Biochemist: The site centres on a helical tyrosine with arginines beside it, in ornithine decarboxylase antizyme from Pristionchus pacificus.

The target is: MSSSIVLSNNNSNSNSMSMIGQSPPCCSDVPNTPASEEMTRMVKNVVASWEWVPLGKDKVGIIIPADQDHRQVHKSRFVDLLEFCDETMKVKEVIAVFGRADLTVAAGFPRTLRYVGFRVVAPENFPPTLDATTHFAMTYVV

Our starting minibinder, two helices joined by a loop, is: MTKEEVIKEMDREFDKEFNKKMDEFFAKNGHELEPLSEEKNKEIDDFRHKLGKRLMKKYLDKLLKALN

Predicted structure:
Amino acid sequence: MSSSIVLSNNNSNSNSMSMIGQSPPCCSDVPNTPASEEMTRMVKNVVASWEWVPLGKDKVGIIIPADQDHRQVHKSRFVDLLEFCDETMKVKEVIAVFGRADLTVAAGFPRTLRYVGFRVVAPENFPPTLDATTHFAMTYVV
Amino acid sequence: MTKEEVIKEMDREFDKEFNKKMDEFFAKNGHELEPLSEEKNKEIDDFRHKLGKRLMKKYLDKLLKALN
Repeated sequence: MSSSIVLSNNNSNSNSMSMIGQSPPCCSDVPNTPASEEMTRMVKNVVASWEWVPLGKDKVGIIIPADQDHRQVHKSRFVDLLEFCDETMKVKEVIAVFGRADLTVAAGFPRTLRYVGFRVVAPENFPPTLDATTHFAMTYVV
Repeated sequence: MTKEEVIKEMDREFDKEFNKKMDEFFAKNGHELEPLSEEKNKEIDDFRHKLGKRLMKKYLDKLLKALN
């Protein structure tokens, strides 16, 4: 079984009041959380071109190229990502999201998602931020 | 055979049988990229689980010998 790297989350986030000068906040960046940073690393560890977005309170989307070759995906790393989503991010669903226009049968990746246990999302069940006319989605309920 | 060779053979057989079943299933039940009823989704899940159990049972002796 895979051993996830238990990176030490050095628990001392610097918490002291940041009164250090030198912080011109001209373009306010969204603060990073340790869980979001680790989620990004876990996603990129499966396939470097994958990205993720939150899709509401208890859902995350994984953005997958429509031409993803199933042979480039290491299944055990993907299973580890799903476990991280369940155990650390506490989500109830992980949604694989593809652009419809480029989705091809030749890549075969939706079939691989069925192998893992994903199911196609009907358009009426899409999260509100996702457009079913331009995207295809499959969901895994953790 | 080595452990790695046994696992690779078992994975290959799983892929072959799963893909054959999915081809047959969607020939009867519509396009692979369309949503399915809960009953049909469960049919796929049940097949996948039973196939996994059957192949593990089939390859158990080979796996045990490879671990000697």

Structural biologist: Every structure here is computed, and each mutation's effect is inferred from those predictions rather than measured.

Biochemist: Each step mutates the best binder so far, the reference. Does E38P/N41E/H49R push affinity up or down?

Structural biologist: Neither direction, the prediction suggests. Binder E41 gains a salt bridge to target R114, while positions 38 and 45 lose theirs to target R119, perhaps offsetting it. Binder R49 makes no lasting contact. The start remains the reference.

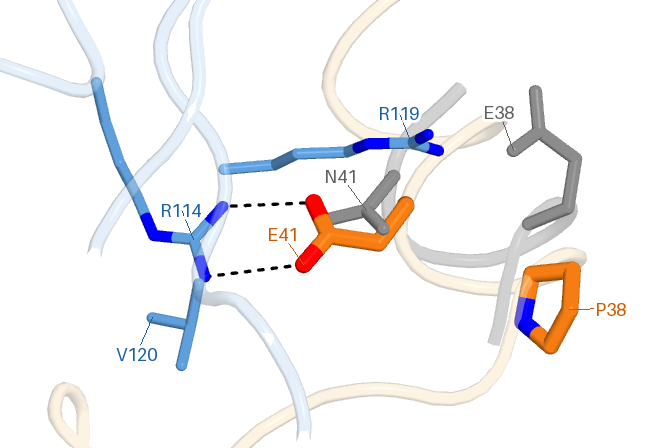
N41E and E38P near target R114, R119 and V120, with old side chains gray, new ones orange and target residues blue. Only one of the repeated predictions is pictured each time, with dashes for its possible hydrogen bonds; only those that persist from model to model count as bonds in the text.

Biochemist: Before I order N19D/G52S, does it hurt binding?

Structural biologist: No, it's predicted to help, and becomes the reference. Binder D19 turns a hydrogen bond with target R111 into a salt bridge and adds a hydrogen bond to target Y115. Binder S52 has no steady partner, so I suspect the aspartate, though this step doesn't separate them.

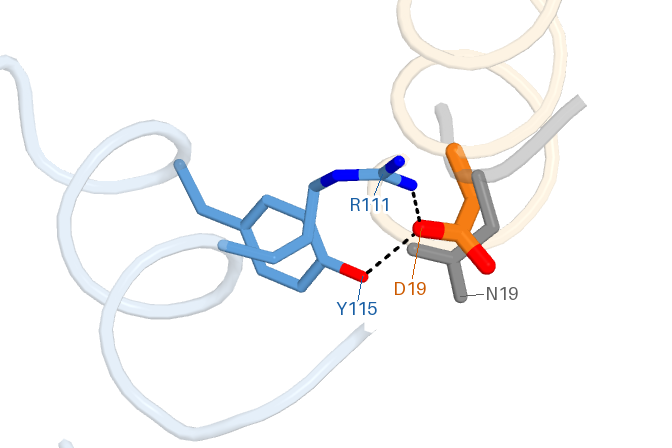
N19D beside target R111 and Y115.

Biochemist: Would H49K be preferred over the reference?

Structural biologist: No, predicted binding is about equal, so the reference stays. Neither side chain holds a contact with the target.

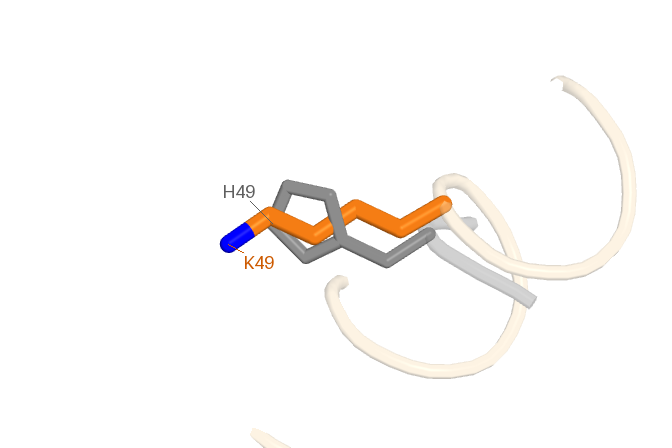
H49K, with no target residue close enough to draw.

Biochemist: Suppose someone swaps in F18W/N41E/R48V. Is that an upgrade?

Structural biologist: No, a predicted downgrade. Binder residue 18 trades target R114 for R111, and the short V48 loses the arginine's packing on target G117. Binder E41 bridges to target R114, but binder D15 and D19 lose contacts with target Y115, possibly because tryptophan crowds them.

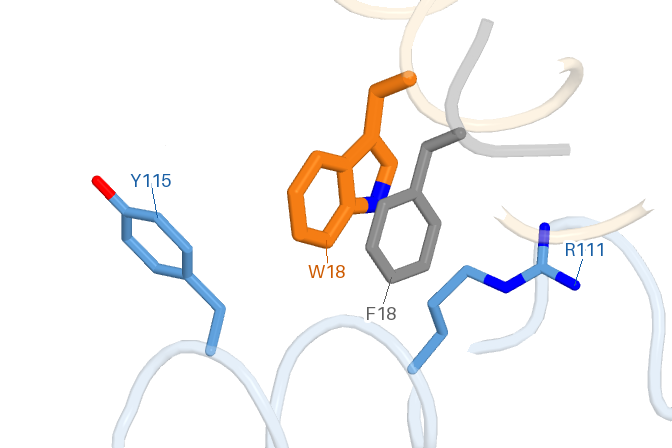
F18W beside target R111 and Y115, with the old binder laid onto the new pose.

Biochemist: Is F26Y/E32A going to bind worse?

Structural biologist: Yes, far worse in the prediction, with no reliable placement. In the reference, binder F26 rests on target R114, while binder E32 pairs with target R111 and makes a backbone hydrogen bond to R114. Losing the charge may matter, but so may the added hydroxyl.

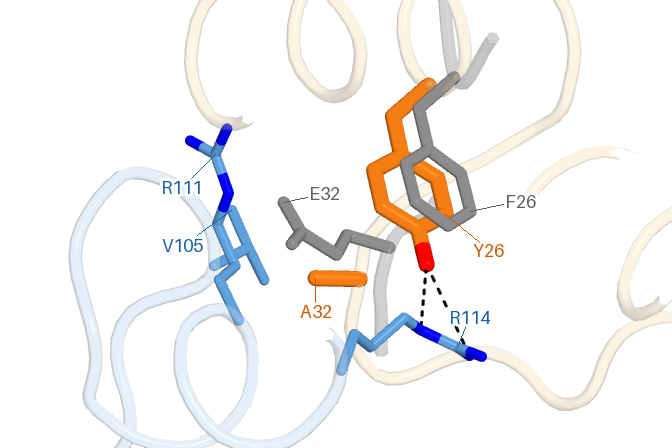
E32A and F26Y near target V105, R111 and R114.

Biochemist: I'm curious whether D15W/E32V/E34W holds the target more firmly.

Structural biologist: No, much less firmly, as modelled, and the pose is uncertain. Three binder acids become hydrophobic. E34 only grazes the target in the reference, but D15 and E32 form salt bridges to target K75 and R111, which their replacements cannot.

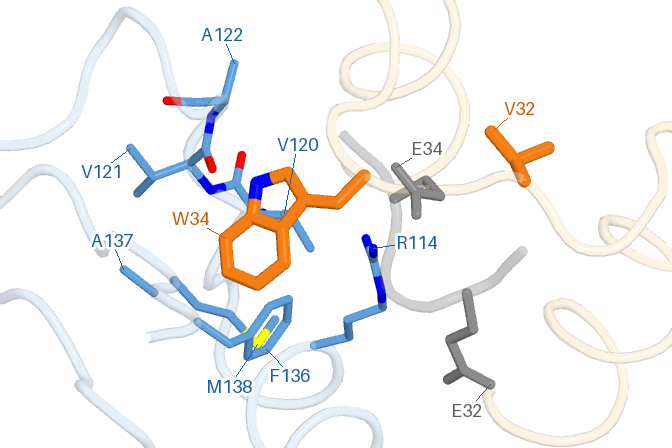
E34W and E32V laid onto the earlier pose, near target R114, V120 and F136.

Biochemist: What's your opinion on D15N: affinity up or down?

Structural biologist: Up, by prediction, making it the reference. Binder N15 still packs against target Y115 but gives up the salt bridge to target K75. That bridge seems dispensable, though the contacts don't clearly explain the gain.

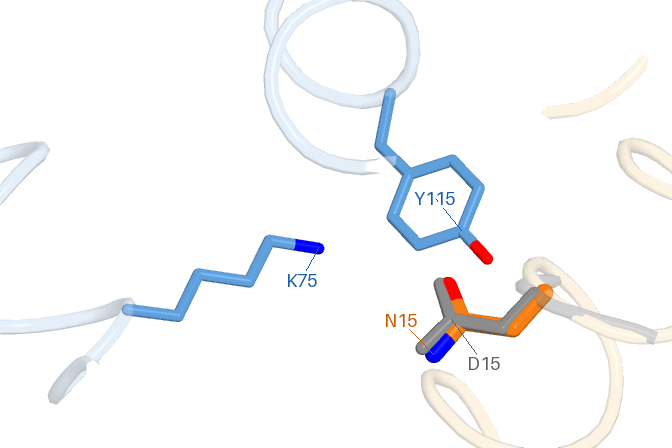
D15N beside target K75 and Y115.

Biochemist: Before E32Q/L36I goes on the order sheet, does it hurt?

Structural biologist: Yes, predicted binding suffers badly, and no convincing pose emerges. Binder L36 only brushes target R114, whereas glutamine at 32 removes the charge facing target R111. That again implicates the acid, without isolating it.

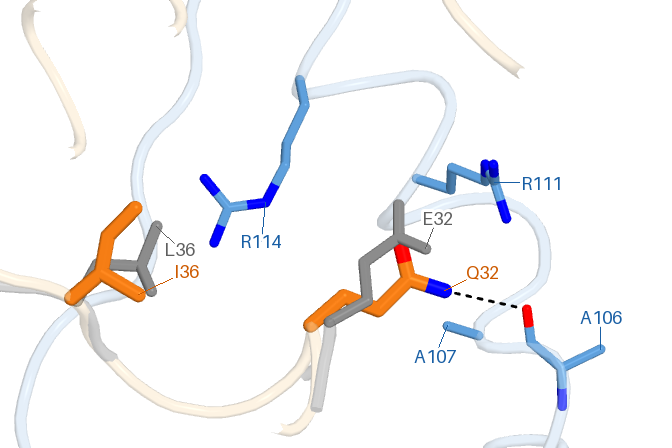
E32Q and L36I near target A106, A107, R111 and R114.

Biochemist: Would you prefer M22Q for engaging the target?

Structural biologist: No, the reference is expected to bind far better. Binder Q22 still lies against target R111 and also reaches R114, so lost contacts don't explain it. Perhaps a polar amide suits the arginine's hydrocarbon stem less than methionine does.

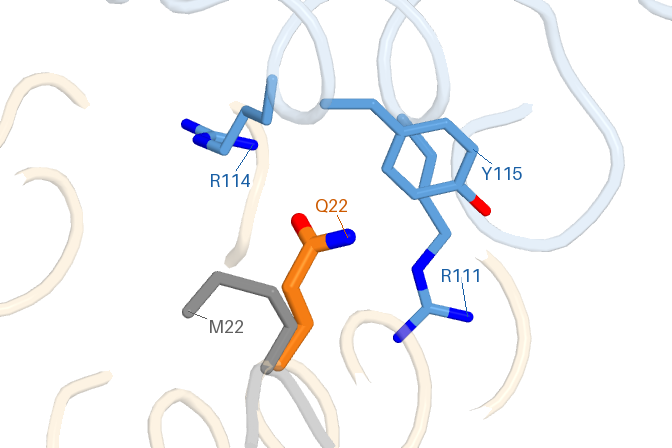
M22Q beside target R111, R114 and Y115.

Biochemist: Would swapping in F14K be an upgrade?

Structural biologist: No, a large computed downgrade. Binder F14 packs against target Y115, while lysine finds no stable partner. The pose shifts and binder D19 loses its bridge to target R111, suggesting that the ring helps seat the first helix.

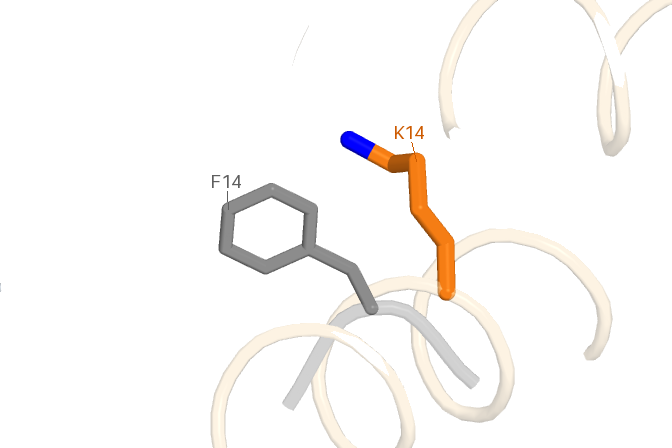
F14K, with the old binder laid onto the new pose and no target residue close enough to draw.

Biochemist: Will F18Y/E34Y bind worse?

Structural biologist: Yes, much worse by prediction, with no trustworthy pose. Binder F18 nestles among target R111, R114 and Y115, where an extra hydroxyl may not fit. Binder E34 is peripheral, but a bulky ring there could also interfere.

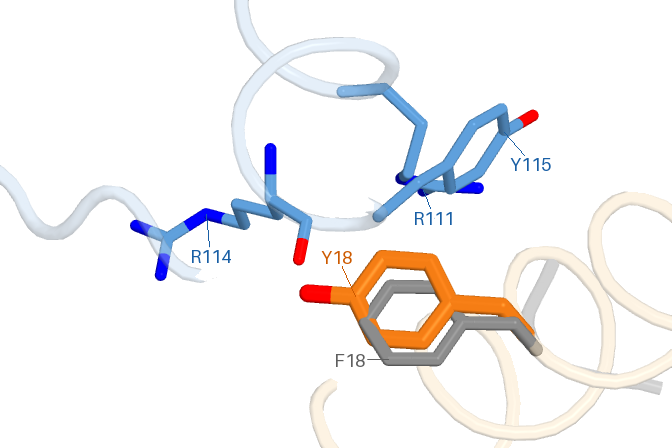
F18Y laid onto the earlier pose, among target R111, R114 and Y115.

Biochemist: Does F18N/K42R leave the target bound more firmly?

Structural biologist: No, far less firmly in the model. Binder N18 replaces the ring's broad packing with a hydrogen bond to target Y115's backbone, and the binder moves. Its residue 42 loses only a glancing touch on target R119, so the missing ring is the likelier cause.

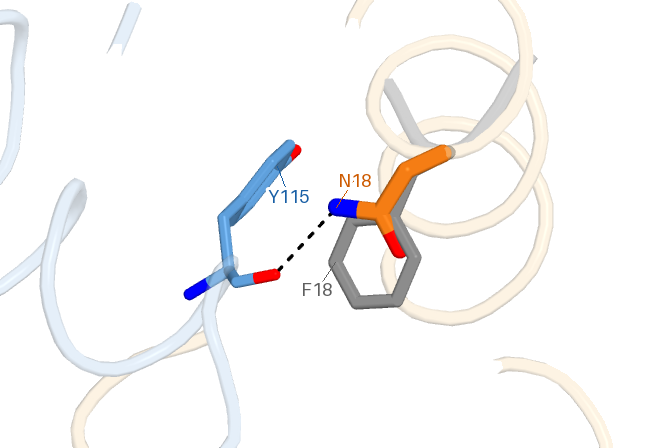
F18N beside target Y115, with the old binder laid onto the new pose.

Biochemist: Which way does N15D/D19N/E38P push affinity?

Structural biologist: Sharply down, as computed. Binder N19 lacks the aspartate's salt bridge to target R111 and hydrogen bond to Y115, and binder D15 scarcely reaches that tyrosine. Proline also removes a bridge to target R119. All three could contribute.

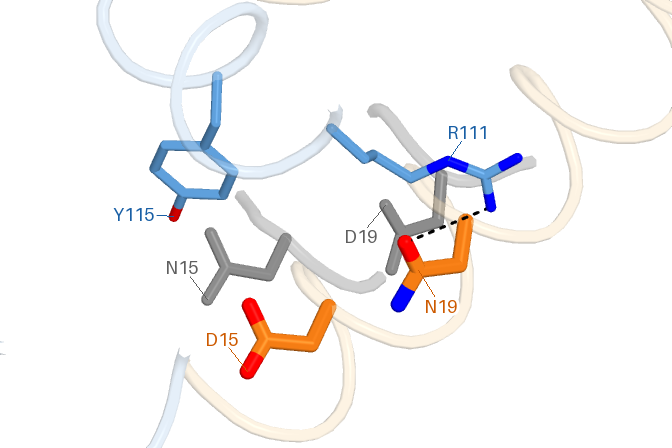
D19N and N15D beside target R111 and Y115.

Biochemist: If I order E34D/L36I/D45E, does binding suffer?

Structural biologist: Yes, severely, the prediction says. The longer binder E45 loses the bridge to target R119, binder D34 pairs with target R100, and binder I36 skims target E124. The pose shifts and the first helix loses packing on target R114 and Y115, so even conservative mutations can apparently unseat it.

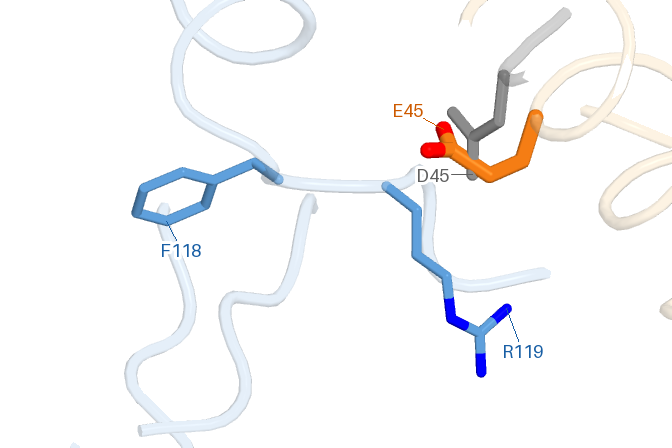
D45E near target F118 and R119, with the old binder laid onto the new pose.

Biochemist: Would N15E/S37T/H49K be preferred over the reference?

Structural biologist: Yes, it's predicted to bind better and becomes the reference. Binder E15 keeps target Y115 and reaches I5, while binder M10 and D11 pick up target V6 and S4. Binder T37 and K49 have no steady contacts, and H49K alone looks neutral, so glutamate's length is a plausible, unproven explanation.

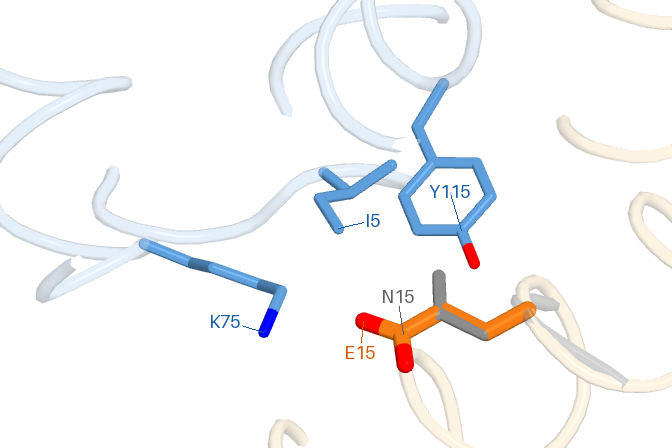
N15E near target I5, K75 and Y115, with the old binder laid onto the new pose.

Biochemist: Suppose we put in I7L/H31L/D46E. An upgrade?

Structural biologist: No, a steep predicted downgrade, without a dependable pose. In the reference, binder I7 packs against target S4 and L7, binder H31 grazes target V105, and binder D46 has no lasting contact. Isoleucine's shape may matter, but the contacts don't settle it.

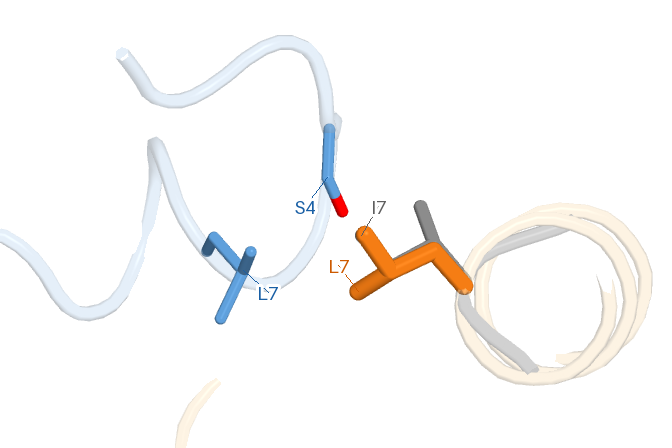
I7L laid onto the earlier pose, beside target S4 and L7.

Biochemist: Is F14Y/F18I going to bind worse?

Structural biologist: Yes, far worse, as modelled. Both residues still touch target Y115, with binder Y14 hydrogen bonding to its backbone. But the pose changes: position 14 loses target I5 and V6, and position 18 loses target R111 and R114. Touching the tyrosine alone seems insufficient.

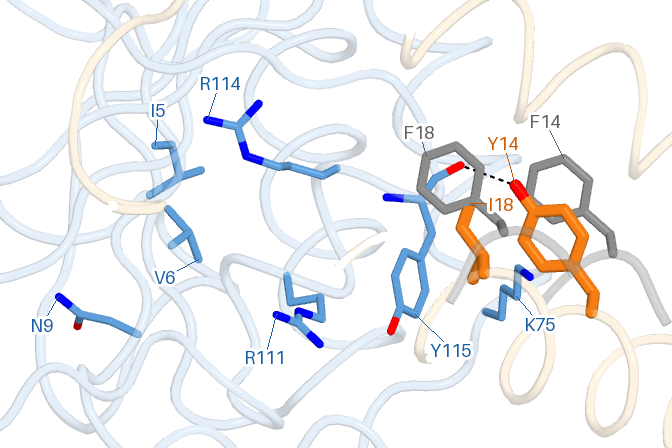
F14Y and F18I near target I5, V6, R111, R114 and Y115.

Biochemist: Which design comes out best overall?

Structural biologist: The one carrying D15E/N19D/S37T/H49K/G52S relative to the start, which it far surpasses in predicted binding: MTKEEVIKEMDREFEKEFDKKMDEFFAKNGHELEPLTEEKNKEIDDFRKKLSKRLMKKYLDKLLKALN

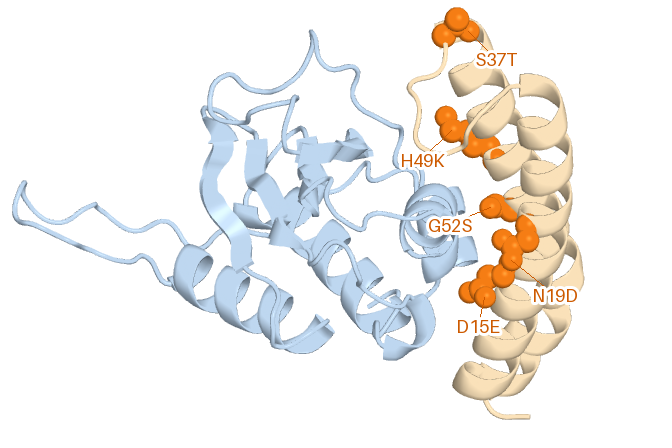
The final complex, with the target pale blue, the binder pale orange and side chains that differ from the start as orange spheres.

Biochemist: So what does this target want from a binder?

Structural biologist: The predictions favor a nonpolar centre against target Y115, R111 and R114: phenylalanines at binder positions 14 and 18, with methionine at 22. Around it they favor acids, with binder D19, D23 and E32 facing target R111, and binder E38 and D45 facing target R119. At binder position 15, asparagine or glutamate packing on the tyrosine fares better than aspartate paired with target K75.

The final model also places binder I7, M10 and D11 along target residues 4 to 7, binder L33 against target L103, P110 and F136, and binder R48 and S52 on target N9, though no step isolates these.

The predictions argue against polar replacements at binder positions 14 and 22. They also disfavor replacing F18 or removing the charge at 32, although that evidence comes entirely from combined mutations.